The target was the ferric uptake regulation protein: MKTRKPSASPSASARAAQEEALQEARRERLSALGLRVTPNRLAVLAVFEQATRALSHADIEAELPQAIDAVTLYRTLDALAEAGVLSKTVGDDRVSRYALMQQAAQHQGHAHFHCDDCGRVYCLPAKPPRQPAVPEGFAVAAVDLNVHGQCADCGSQPHAKMR

The starting binder was a 92-residue minibinder: GTVEFVLPLDAVKVVEAKGLRFYFYIYDLIDGGRPVTAYNVMTPLGFYNPIRPKDEKEATLRFKVNDEIAEVIFTRLSEDEFNVKMRFLPIQ

The predicted pose of the binder on its target:
Amino acid sequence: MKTRKPSASPSASARAAQEEALQEARRERLSALGLRVTPNRLAVLAVFEQATRALSHADIEAELPQAIDAVTLYRTLDALAEAGVLSKTVGDDRVSRYALMQQAAQHQGHAHFHCDDCGRVYCLPAKPPRQPAVPEGFAVAAVDLNVHGQCADCGSQPHAKMR
Amino acid sequence: GTVEFVLPLDAVKVVEAKGLRFYFYIYDLIDGGRPVTAYNVMTPLGFYNPIRPKDEKEATLRFKVNDEIAEVIFTRLSEDEFNVKMRFLPIQ
Repeated sequence: MKTRKPSASPSASARAAQEEALQEARRERLSALGLRVTPNRLAVLAVFEQATRALSHADIEAELPQAIDAVTLYRTLDALAEAGVLSKTVGDDRVSRYALMQQAAQHQGHAHFHCDDCGRVYCLPAKPPRQPAVPEGFAVAAVDLNVHGQCADCGSQPHAKMR
Repeated sequence: GTVEFVLPLDAVKVVEAKGLRFYFYIYDLIDGGRPVTAYNVMTPLGFYNPIRPKDEKEATLRFKVNDEIAEVIFTRLSEDEFNVKMRFLPIQ
């Protein structure tokens, strides 16, 4: 959501052209991921483009221009998370929150940085972690690296909430 | 090469480079009572939106494009205009 005035307000036709360009970008993103372009997916992406922190289902419902039933919203969010567009985390309060997945210079999907302040998740450029020694009879399905801390955006704030 | 342009707030600039379209747009907004600026770059391969305090005049974003690193430097020129400079660096 925009909350300030530029020195010259754009005309209605310039604003419409801006919105058309953003919708084209969103359609291109979804298509590149092999996802069907739907009004619900476009609307959800637009909400996250304005978000400064991870959002719960309730936060997203409050920001949508038109109501989406809860089951459809859950499925839309989970499909975008599965595709790597959103990150999904569950906080200490047991509430699922989503944020746009922040891409690093290179990523292979096995290393992520979690910002404890804003809830955003960053895909890190990392090699797969070495498999640790496991007890006899255990089979390892995956090894993931998860780093927790404060992202650069939150660290630039005068009142960072790092504990 | 280097691409450089002036971008007003709430405008969208489209740049074609490296076989991709790059959509640039910048917002000012209030986050918890604090003025911040969101610097957005959309591509078919990713969406990048570093968010910085509004009083910080410069933001830098780096991300991989093909076998190169795209470096984008955003510089606030005034309340409503920014300089945007994108260049591609080799991965070493």

The site combined a helical face of the target, from Q18 to A32, with the segment E49 to T52, the stretch around L100, and nearby Y122, A152 and D153. It offered nonpolar patches at A21, L22, A25 and L100 amid charged and polar side chains. All structures and binding outcomes here were computed, not measured. Each variant was made from the best design so far, called the template, and compared with it.

One would expect the M42->Q variant to bind more tightly than the starting design. On its binder strand, methionine had packed against target A25, R26 and E49. Glutamine kept A25 and hydrogen-bonded to target R29 and E49, plausibly suiting these charged neighbours. The pose shifted, and binder P44 and L45 lost their backbone bonds to R29. This variant became the template.

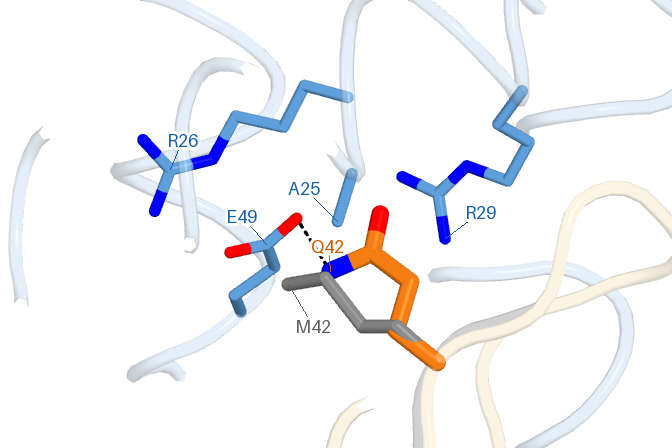
M42->Q, with the old side chain gray, the new one orange, and target A25, R26, R29 and E49 blue. Each close-up shows one of several predicted models, with close polar atoms joined by dashes; the discussion ignores those that don't recur across predictions.

The predicted outcome of R34->E, F47->W and L61->F was a large loss of binding. Of these strand positions, only 47 touched the target steadily. Tryptophan kept target E49 and L100 but exchanged R29 for target L45, while binder Q42 lost its bond to E49. The larger ring may have fitted poorly, though its effect was not isolated.

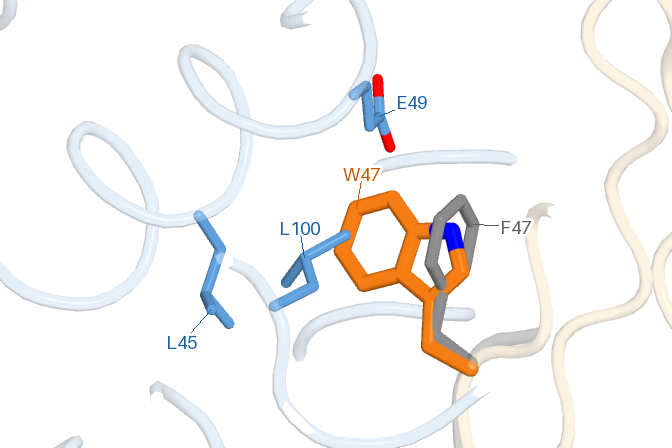
F47->W beside target L45, E49 and L100.

What G46->S and E79->S did to modelled binding was weaken it. Glycine had grazed target R29 and Q102, serine grazed only R29, and loop position 79 made no lasting contact either way. Binder Q42 again lost its bond to target E49, suggesting an indirect cost.

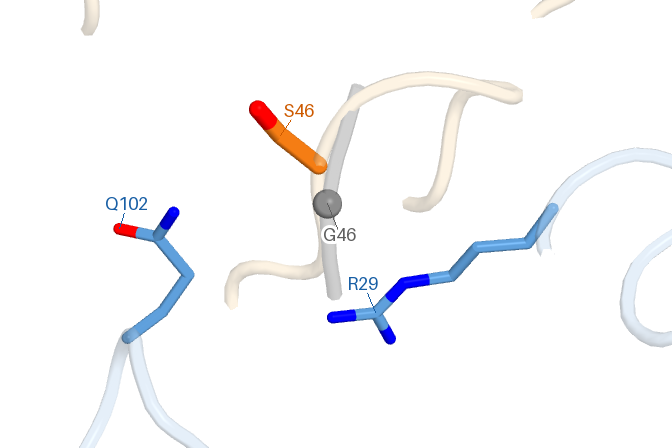
G46->S near target R29 and Q102.

In terms of predicted binding, Y25->H, L29->T and P50->V together were an improvement over the template. Histidine lay against target L22 as tyrosine had, threonine loosened the contact with target T52, and valine, like proline, only brushed target Q106. Binder N49 gained a backbone hydrogen bond to Q106, perhaps because removing the adjacent proline let the strand adjust. All three mutations were carried forward.

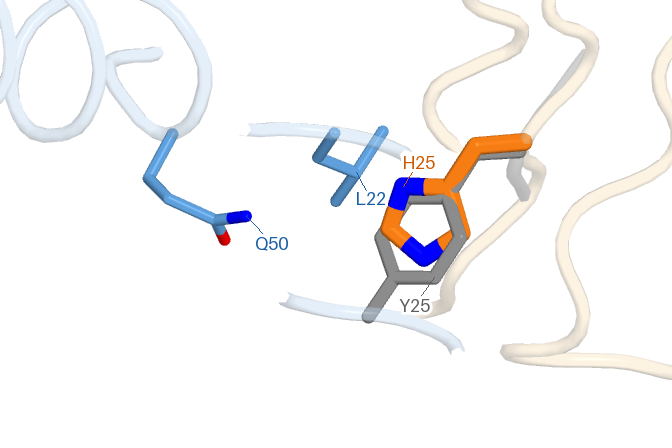
Y25->H with target L22 and Q50.

Upon G32->F and G46->Q, the complex was predicted to form far less readily. Loop residue 32 traded light contact with target Y122 and A152 for packing against R53, glutamine 46 made only glancing contacts, and the binder moved. Both glycines may have occupied places unsuited to larger side chains.

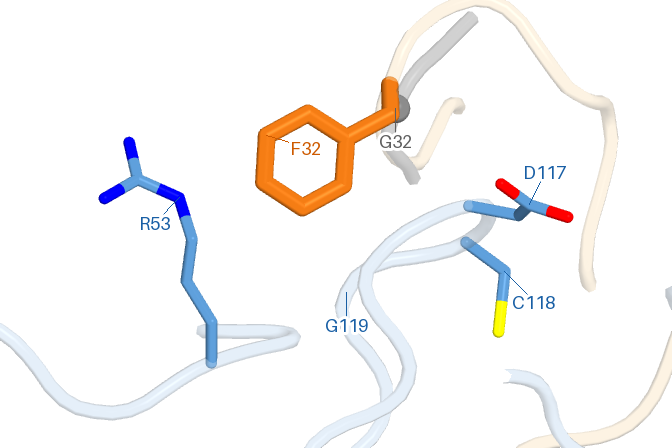
G32->F among target R53, D117, C118 and G119.

In the variant with H25->W and Y48->Q, computed recognition of the target was much poorer than in the template. Tryptophan reached target E49 as well as L22, while strand residue 48 left target Q102 to bond with the Q103 backbone. In the altered pose, binder Q42 lost its bonds to target R29 and E49, which the new contacts apparently did not repay.

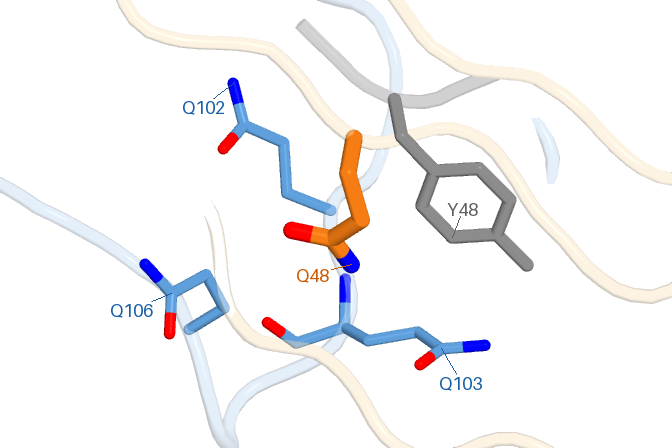
Y48->Q alongside target Q102, Q103 and Q106.

One would expect the variant with D10->L, T43->N and E79->R to bind far more weakly than the template. Loop residue 10 gained a backbone bond to target Q18, residue 43 still only skimmed target R29, and 79 stayed unengaged. The binder shifted, however, losing its bonds to target E49 and Q106 from Q42 and N49, and its Y48 packing against target Q102. These losses probably outweighed the gain.

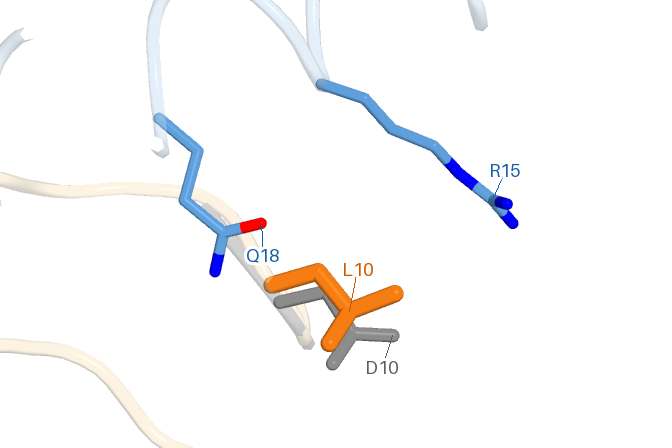
D10->L near target R15 and Q18.

The predicted outcome of D10->T for engagement of the target was essentially no change. Aspartate had scarcely touched target Q18, whereas threonine made the backbone bond seen with leucine. That bond seemed to add little, and the template was kept.

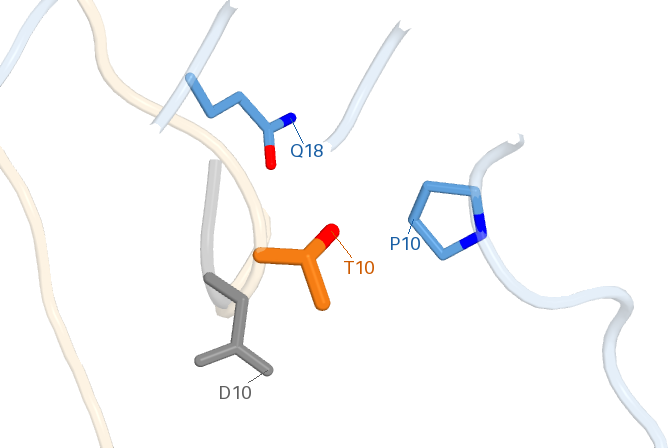
D10->T with target P10 and Q18.

What H25->S, Q42->N and F47->S did to modelled binding was weaken it greatly. Each shortened a strand side chain. Serine 25 hardly reached target L22, asparagine lost the bonds to target R29 and E49, and serine 47 kept target L100 but gave up R29 and E49. The smaller residues probably left the interface underfilled.

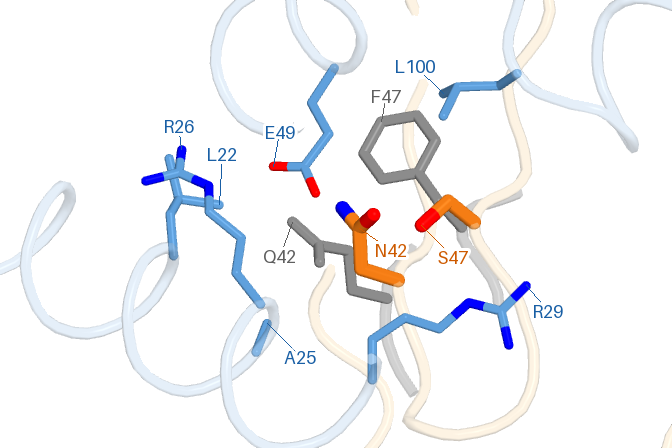
F47->S and Q42->N facing target L22, A25, R26, R29, E49 and L100.

In terms of predicted binding, F47->E was a long step backward from the template. Phenylalanine had rested against target R29, E49 and L100. The variant could not be placed reliably, so its contacts were unknown. Glutamate presumably sacrificed the ring's packing while bringing a negative charge near E49.

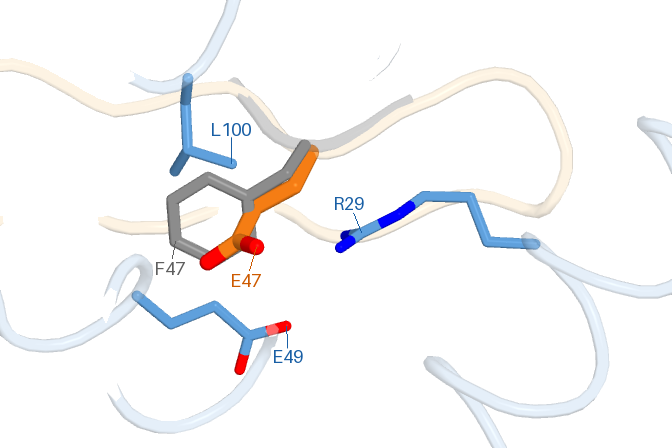
F47->E laid onto the template's pose, with target R29, E49 and L100.

Upon Q42->N and Y48->Q, the complex was expected to form less readily. Asparagine kept target A25 and the bond to E49 but lost the bond to R29. Glutamine 48 again moved from target Q102 to Q103, and binder N49 switched its bonding from target Q106 to Q102. Either the shorter reach or the missing ring could have been responsible.

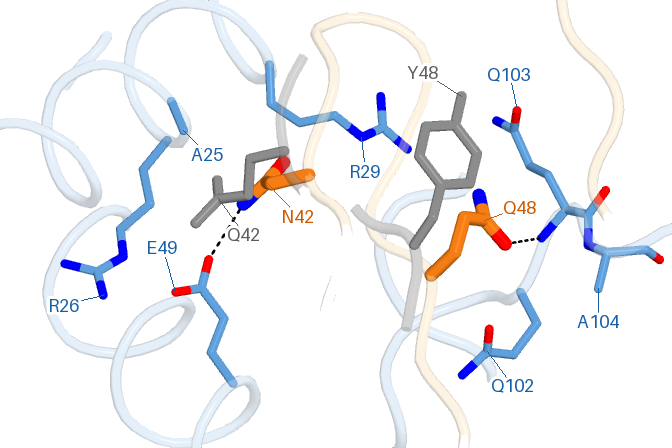
Q42->N and Y48->Q with target A25, R29, E49, Q102 and Q103.

In the V50->Y variant, computed recognition of the target was far poorer than in the template. Valine had brushed target Q106, but tyrosine found no steady partner. The pose changed, binder N49 lost its backbone bond to Q106, and binder Y48 slid from target Q102 to Q103. Bulk here apparently disturbed the neighbouring strand residues.

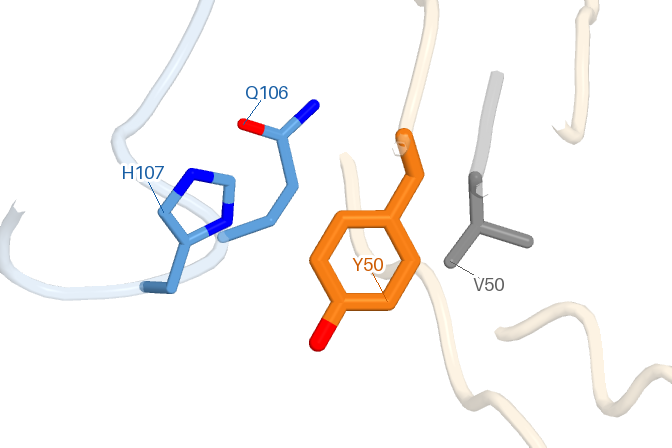
V50->Y beside target Q106 and H107.

One would expect the variant with Y27->F and P44->S to bind more tightly than the template. Without its hydroxyl, strand residue 27 lost a bond to the target E49 backbone but still packed against Q50, and binder N40 now bonded to that backbone instead. Loop serine 44 lay against target E28 as proline had. The exchange of bonding partners or a more pliant loop may have helped. Both mutations entered the template.

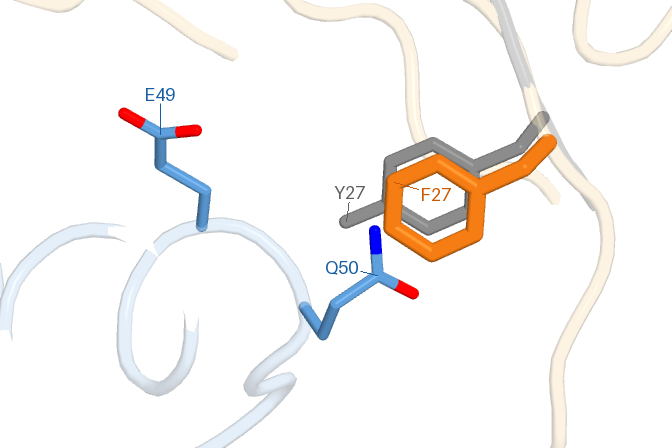
Y27->F next to target E49 and Q50.

The predicted outcome of Q42->M was about no change in binding. Methionine packed against target A25 and E49 without glutamine's hydrogen bond, while binder D31 gained a salt bridge to target R53 and binder L45 a backbone bond to target R29. These may have compensated, so glutamine's earlier advantage seemed to depend on context. The template retained Q42.

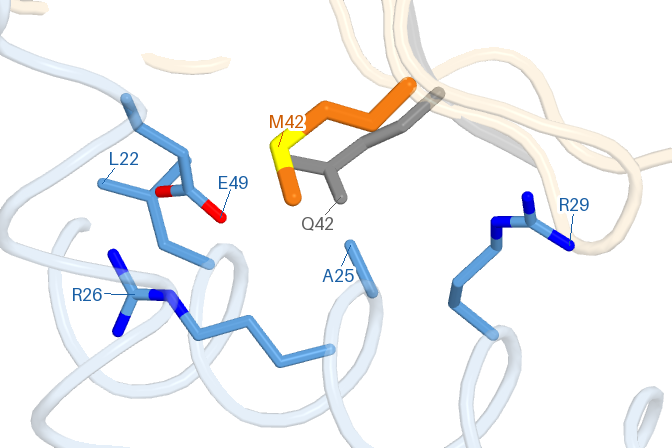
Q42->M amid target L22, A25, R26, R29 and E49.

What H25->Y and Q42->M did to modelled binding was weaken it. Tyrosine kept the contact with target L22, and methionine touched L22 as well as A25 and E49, but binder N40 lost its bond to the target E49 backbone. Since Q42->M alone had been neutral, the comparison pointed to tyrosine as the cost, at least alongside methionine.

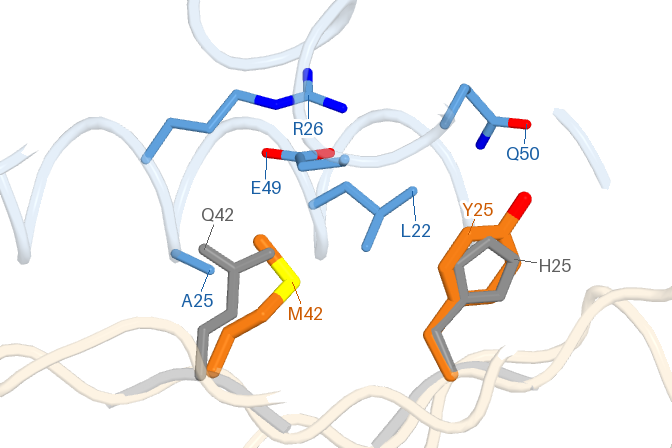
Q42->M and H25->Y with target L22, A25, R26, E49 and Q50.

The best design carried Y25->H, Y27->F, L29->T, M42->Q, P44->S and P50->V. Its interface was modelled with confidence, and it was predicted to bind far better than the start. Its sequence was: GTVEFVLPLDAVKVVEAKGLRFYFHIFDTIDGGRPVTAYNVQTSLGFYNVIRPKDEKEATLRFKVNDEIAEVIFTRLSEDEFNVKMRFLPIQ

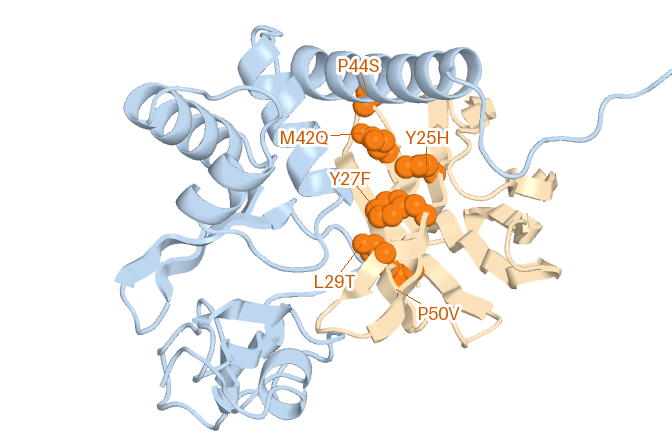
The final complex, with the target pale blue, the binder pale orange and the mutated side chains as orange spheres.

The predictions favored a binder that covered the target helix and the patch around E49 with closely fitted side chains. Binder V12 and Y23 covered the helix around target A21, R21 and Y23 engaged target E28, and D31 and I51 held target T52, although none of these was varied. Among the varied positions, the predictions favored phenylalanine at 47 against target R29, E49 and L100, and histidine at 25 against target L22. Position 42 appeared to need enough length to span target A25 and E49, supplied by glutamine or, in the final setting, methionine. Phenylalanine at 27 against target Q50 and tyrosine at 48 near target Q102 and Q103 had support only from combined mutations.

The clearest things to avoid were an acid at 47 and a bulky ring at 50. Variants that replaced glycine 32 or 46, shortened 42, or put serine or tryptophan at 25 or 47 were also predicted to bind more weakly, though always with other mutations present. An added hydrogen bond was not in itself enough to improve predicted binding.